# Fitting a minibinder to an anti-sigma factor antagonist

The binder covers a mostly helical surface on a bacterial anti-sigma factor antagonist. Glycines and alanines leave the target's backbone accessible in the middle of this patch, with leucines and valines alongside and acidic residues at the edges.

The target sequence: MDSNKFTEQELTGHISLITLGNMLDNYNAEQLVQAILRAQERDFKYIIIDCERLEFLSSAGVGAILGTIETSRESGGDIILCNLSGTIAHVLQVLDLHDFLTTAATRQEALAICGAKQGSPS

The starting minibinder, 74 residues long: SNELFELFIEYMDEFFDYAIDFLLSKDEEDKEKAKEAKEKIMEIDEDKLDEKKKIFAKPHKKMAKFLFKRLEKH

In silico complex, binder last:
């Protein structure tokens, strides 16, 4: 079974949820770029990337996020990583990206950052 | 085109390896090698790649430029 497969879900409030498999390697980084671009084209200004299963993050995987995040931020949204393992979080810290990227401990916290409760509830 | 894309990926991996090594060691030789890898990435003509690979390459060129700029601050 391919545990490396990721999924996409559309959540309320123009939030796209991408759940990664255990590796974000060069092969599926191409698929991740396409998934992010599709979400941006469909006006999902917030994209949550759930890393709970993620054990390996390649250069191409980092590039998929860094190369596309500006479009989300310019539309008033963001790309948010959640459920980072200590190992993956350390990789991002070594790359000096921990203060640039928006991260959340849990999916629930990532949803809160997307501002499901920001702005008027009406 | 597959050969060119494989080179793009190889230079991306080299760039990240040297960037990580520099950020851990602060050895300027590693930063210079990261710069060389970045330049190789930028020299690949994405117009010679098929459309899906071109769509991949453009964001990754942006990433390489961005990340190298952050290395220069160290």
């Amino acid at each position: 079974m391919d545990s490396n497969k990721f999924t996409e879900q559309e959540l309320t409030g123009h939030i796209s949820l991408i759940t990664l498999g255990n590796m974000l390697d060069n092969y599926n980084a191409e698929q991740l770029v396409q998934a992010i671009l599709r979400a941006q084209e469909r006006d999902f200004k917030y994209i949550i990337i759930d890393c709970e299963r993620l054990e390996f993050l390649s250069s191409a995987g980092v590039g998929a996020i860094l190369g596309t995040i500006e479009t989300s931020r310019e539309s008033g949204g963001d790309i948010i990583l959640c459920n980072l393992s200590g190992t993956i979080a350390h990789v991002l810290q070594v790359l000096d990206l921990h203060d640039f990227l928006t991260t959340a401990a849990t999916r629930q916290e990532a949803l809160a950052i997307c501002g499901a409760k920001q702005g008027s509830p009406s | 085109s597959n050969e060119l894309f494989e080179l793009f990926i190889e230079y991306m991996d080299e760039f990240f390896d040297y960037a990580i090594d520099f950020l851990l060691s602060k050895d300027e030789e590693d930063k210079e090698k990261a710069k060389e890898a970045k330049e190789k990435i930028m020299e690949i003509d994405e117009d010679k790649l098929d459309e899906k690979k071109k769509i991949f390459a453009k964001p990754h060129k942006k990433m390489a430029k961005f990340l190298f700029k952050r290395l220069e601050k160290h």

The binder meets the target mainly through its first and third helices. Each variant is made from the template, meaning the best design so far. All structures and binding effects here come from computation, not experiment.

## F16M/R70M

Binder F16 rests against target S59, V62 and L95, while binder R70 forms a salt bridge with target D96. Can methionine stand in for both?

The pair is predicted to impair binding. No reliable bound structure emerges, so the loss of the ring and the loss of the charge are only possible causes.

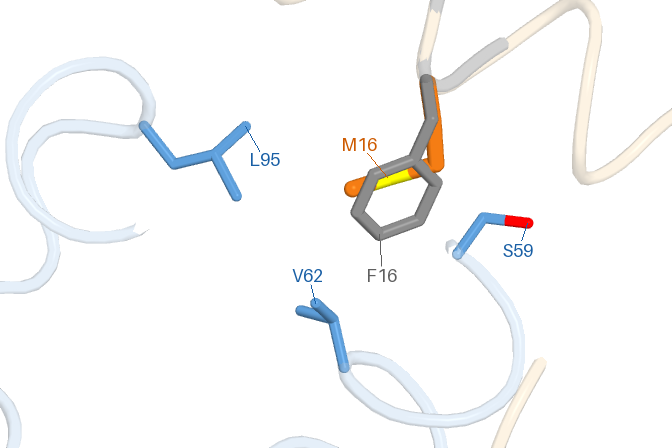
F16M beside target S59, V62 and L95, with the old side chain gray, the new one orange and target residues blue. Dashes in these pictures mark polar contacts in a single prediction; the text goes by what most predictions agree on, which may be fewer bonds.

## M63L/F66Y

In the third helix, binder M63 touches target G63 and L66, and binder F66 touches target L66 and F100. What do two conservative replacements do here?

The variant is expected to be a much weaker binder, and its placement is uncertain. Leucine's branch or tyrosine's hydroxyl may fit poorly against this nonpolar surface.

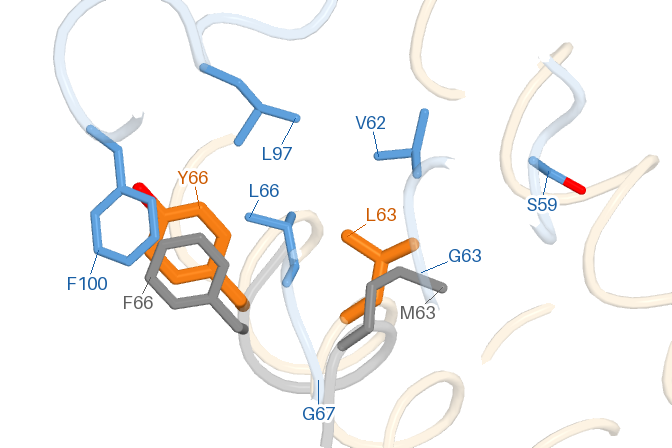
M63L/F66Y with target residues including G63, L66 and F100.

## D13Q/P59L

Binder D13 hydrogen-bonds to target S59, and binder P59 lies against target G67 and T68. How do longer side chains fare?

Predicted binding is essentially unchanged, and the template stays. Q13 only grazes the target, while L59 still meets target G67. Binder K53 loses its salt bridge to target E30 as binder R70 gains one to target D99, perhaps evening things out.

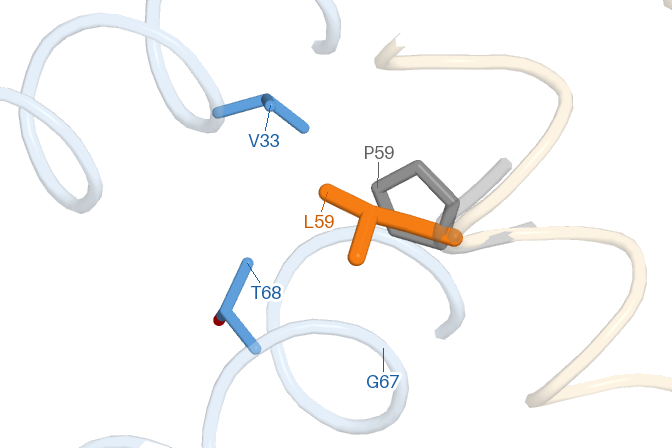
P59L near target V33, G67 and T68.

## D13R/F56L

Binder F56 covers target A29, E30 and A60. What if it becomes leucine while binder D13, the partner of target S59, becomes arginine?

The modelled interaction gets weaker. R13 makes no hydrogen bond, L56 misses target A60, and binder K53 leaves target E30. New packing by binder I55 against target V33 and Q34 apparently cannot compensate.

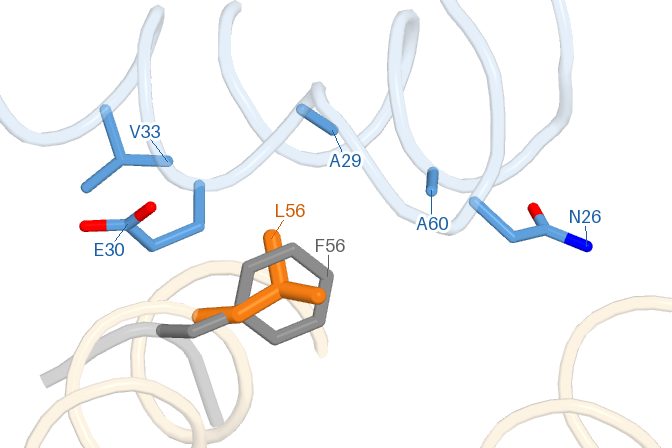
F56L with target A29, E30, V33 and A60.

## I20Y/P59N

Binder I20 sits against target V94 and L95, and binder P59 against target G67 and T68. Do tyrosine and asparagine suit these sites?

The modelled interface improves greatly, and this variant becomes the template. Y20 additionally reaches target V91, and N59 hydrogen-bonds to the backbone of target G63 and T68. Binder K62 also meets target G67, though the K53 salt bridge goes. A small amide plausibly suits exposed backbone, offering bonds that proline cannot, but either replacement could contribute.

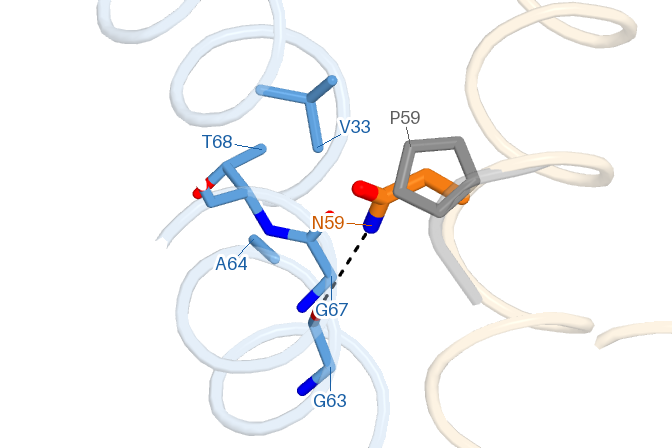
P59N among target G63, A64, G67 and T68.

## F16Y/I55Q

Binder F16 contacts target S59, V62 and L95, whereas binder I55 only brushes target V33, Q34 and L37. What follows when both become more polar?

The change is computed to be strongly unfavorable. With no dependable structure of the complex, the contacts cannot say which replacement is responsible.

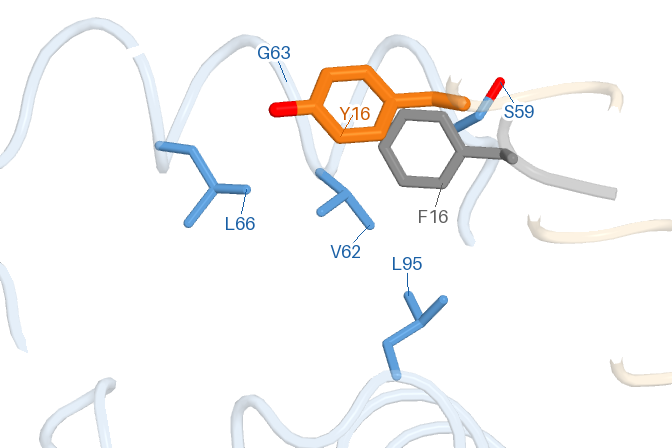
F16Y near target S59, V62, L66 and L95.

## F56L/L67F

Binder F56 lies over target A29, E30 and A60, and binder L67 just reaches target L95. Can they swap side chains?

The modelled interface deteriorates sharply. F67 packs against target L95 and L97, and L56 against target E30 and V33. However, binder N59 loses its backbone hydrogen bonds, and binder H60 its bond to target A64. The added packing seems a poor exchange.

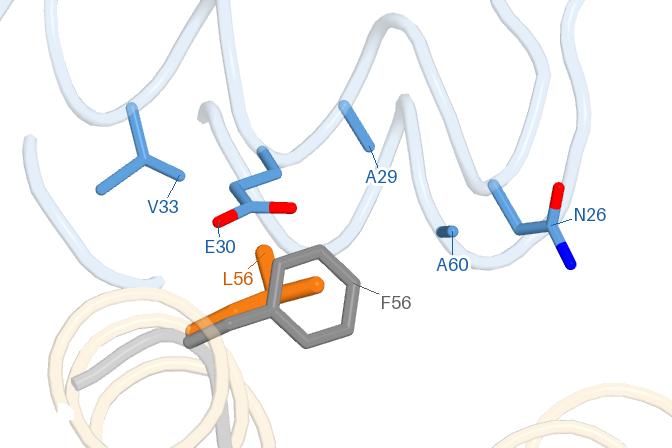
F56L beside target N26, A29, E30, V33 and A60.

## K52D/R70E

Binder K52 touches target E30, and binder R70 pairs with target D96. What does reversing both charges do?

It is predicted to impair binding severely. Each new carboxylate sits near the acidic residue its predecessor touched, making repulsion a likely cause. Binder N59 also loses its bonds to the target backbone.

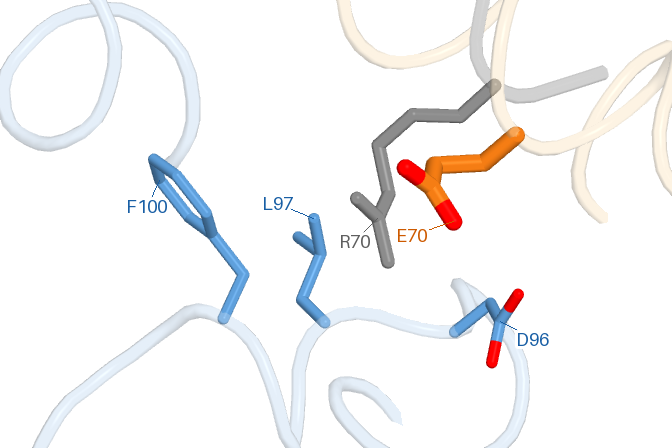
R70E near target D96, L97 and F100.

## F16R/F56M

Binder F16 faces target S59, V62 and L95, and binder F56 faces target A29, E30 and A60. Can flexible side chains take over from these rings?

A far weaker binder is expected, with no trustworthy bound arrangement. A charge beside nonpolar residues could be costly, as could losing the ring at binder position 56.

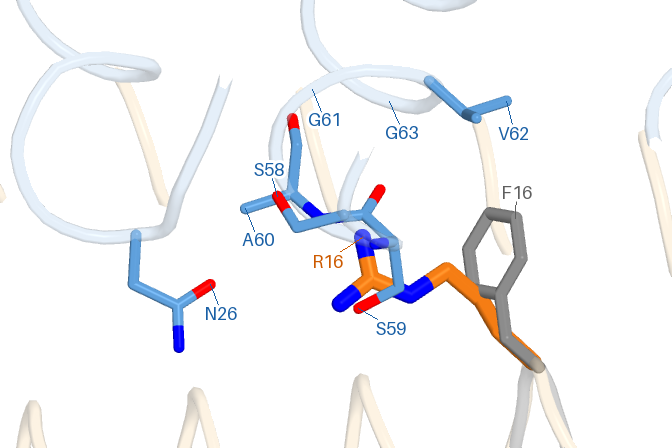
F16R, overlaid on the template's pose, near target S59, V62 and G63.

## Y20M/L24M

Binder Y20 spans target V91, V94 and L95, and binder L24 touches target V94. How does this patch respond to methionines?

The modelled interaction holds about steady, and the template is kept. M20 retains target V94 and L95, and M24 retains target V94. Nonpolar contact may be enough here, which hints that N59 supplies much of the earlier gain.

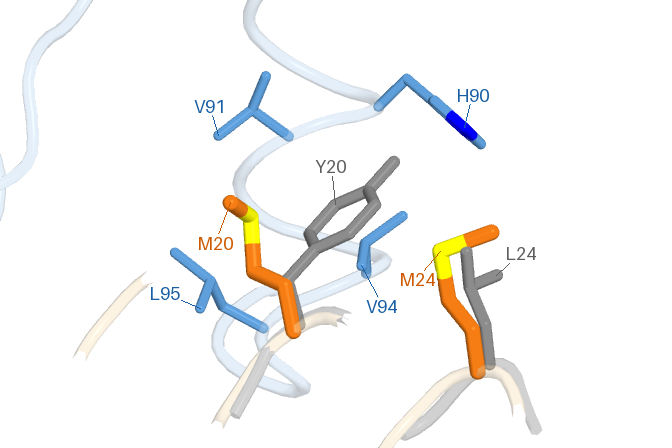
Y20M/L24M with target H90, V91, V94 and L95.

## D13S/K52S

Binder D13 bonds to target S59, and binder K52 leans on target E30. What happens with serine at both sites?

The pair is computed to be unfavorable. S52 hydrogen-bonds to target E30, but S13 only skims target N26 and S59. Since the D13Q variant loses the same bond as D13S without a net penalty, removing lysine's charge may matter here.

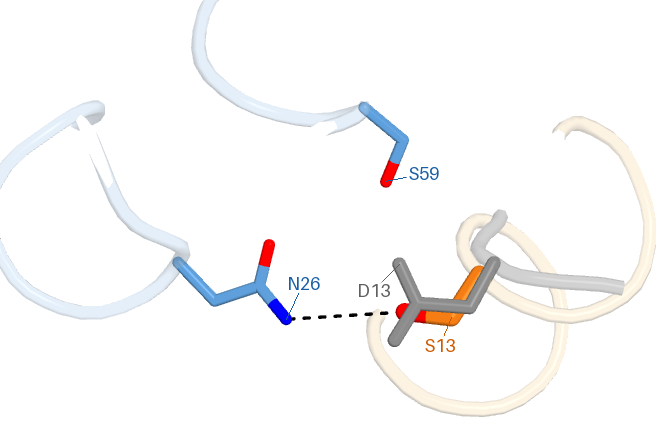
D13S beside target N26 and S59.

## K52R/F56L

Binder K52 and F56 both touch target E30, with the ring also covering target A29 and A60. How do arginine and leucine compare?

The modelled interaction gets much weaker. R52 turns to target Q34, L56 makes little contact, and binder N59 and H60 lose hydrogen bonds to the target backbone. The ring may help seat the third helix.

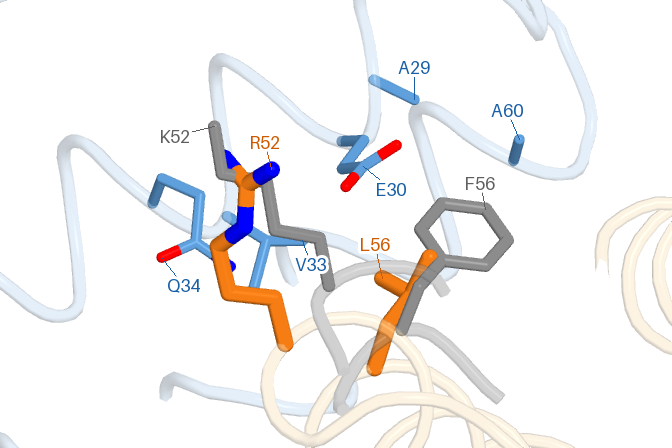
K52R/F56L with target A29, E30, V33, Q34 and A60.

## M12S/K52R

Binder M12 lightly touches target S59, and binder K52 rests on target E30. What if the first shrinks and the second grows?

This variant is expected to be a far weaker binder. S12 stays marginal and R52 contacts target E30 and Q34, while backbone hydrogen bonds from binder N59 and H60 again disappear. That happens with F56 present, so arginine itself may disturb the helix's placement, although M12S cannot be excluded.

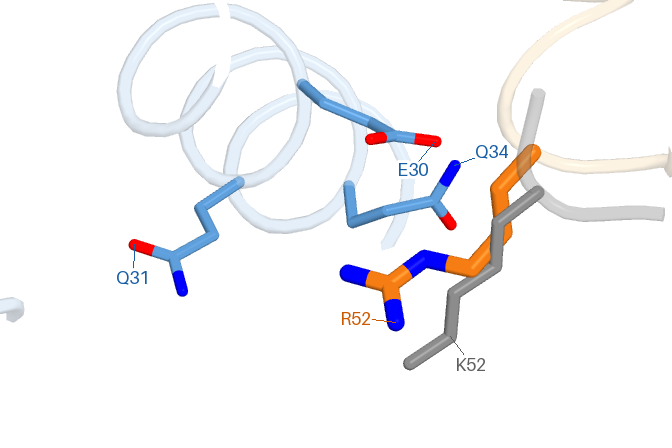
K52R near target E30, Q31 and Q34.

## F56I/R70N

Binder F56 packs against target A29, E30 and A60, and binder R70 holds target D96. Will shorter side chains serve?

They are computed to be highly unfavorable, and the binder has no clear placement. Giving up aromatic packing and a salt bridge together may loosen both ends of the third helix.

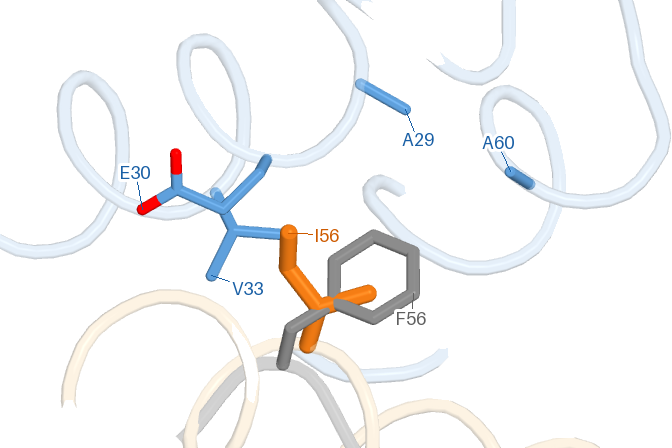
F56I, overlaid on the template's pose, with target A29, E30, V33 and A60.

## F16L/H60V

Binder F16 touches target S59, V62 and L95, while binder H60 hydrogen-bonds to the backbone of target A60 and A64. What do aliphatic replacements bring?

Predicted binding stays about level, so the template remains. The binder shifts, with L16 touching target S59 and V60 scarcely reaching the surface. Fresh contacts, from binder F5 to target E30 and binder M12 to target A60, may offset the lost bonds.

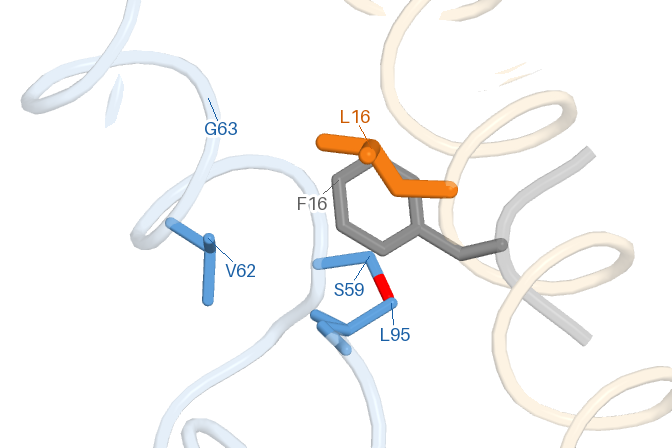
F16L beside target S59, V62, G63 and L95.

## M63A/F66I

Binder M63 meets target G63 and L66, and binder F66 meets target L66 and F100. What comes of making both smaller?

The pair is predicted to improve binding substantially, and it joins the template. The new residues keep the same partners, while binder N59 gains contact with target V33 and binder K62 with target E70. Binder I9, F16 and F56 lose some packing. Less bulk may let the helix settle against this shallow surface, which would also fit the result for the bulkier M63L/F66Y.

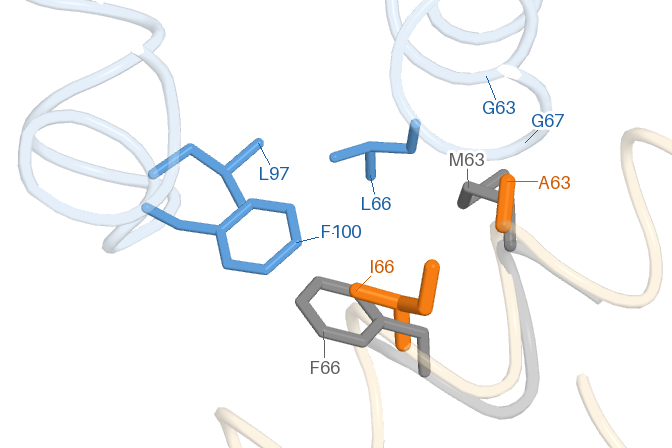
M63A/F66I with target G63, L66, G67, L97 and F100.

## F16Y/H60Q

Binder F16 now touches target S59 and V62, and binder H60 still bonds to the backbone of target A60 and A64. Can tyrosine and glutamine fill these roles?

The computed effect is roughly neutral, leaving the template in place. Y16 keeps the packing and Q60 the hydrogen bonds. Tyrosine is therefore tolerated in this setting, suggesting that the F16Y/I55Q penalty involves I55Q or the earlier template's geometry.

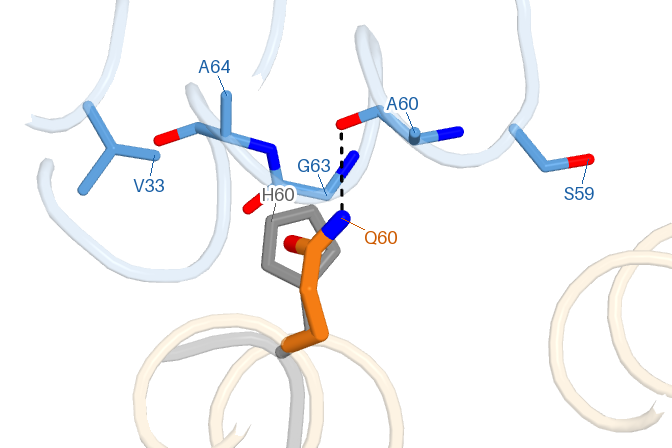
H60Q near target A60, G63 and A64.

## What this target wants from a binder

The best design carries I20Y/P59N/M63A/F66I and is expected to be a much stronger binder than the start.

Its sequence: SNELFELFIEYMDEFFDYAYDFLLSKDEEDKEKAKEAKEKIMEIDEDKLDEKKKIFAKNHKKAAKILFKRLEKH

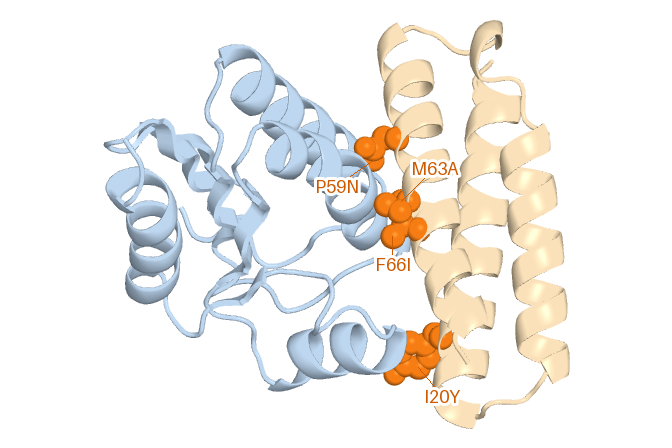
The final complex, with the target pale blue, the binder pale orange and side chains that differ from the start as orange spheres.

At the center, the predictions favor asparagine at binder position 59, bonding to the backbone of target G63 and T68, and compact nonpolar residues at binder positions 63 and 66. Histidine or glutamine at binder position 60 can also bond to the backbone, though valine is tolerated alongside F16L in a shifted pose.

On the first helix, they favor hydrophobic packing from binder positions 20, 23 and 24 around target V94 and L95, with tyrosine and methionine both plausible at position 20. Binder F16 can give way to leucine or tyrosine in some settings. At the edges, they favor keeping binder F56 over target A29 and E30, binder K52 nearby, and binder R70 beside target D96 and D99. Every variant that replaces one of these is predicted to bind more weakly.

The predictions argue against acidic side chains facing the acidic edges, and against changes that pull binder N59 off the target backbone. Because all replacements come in pairs, each preference for a single position remains an inference.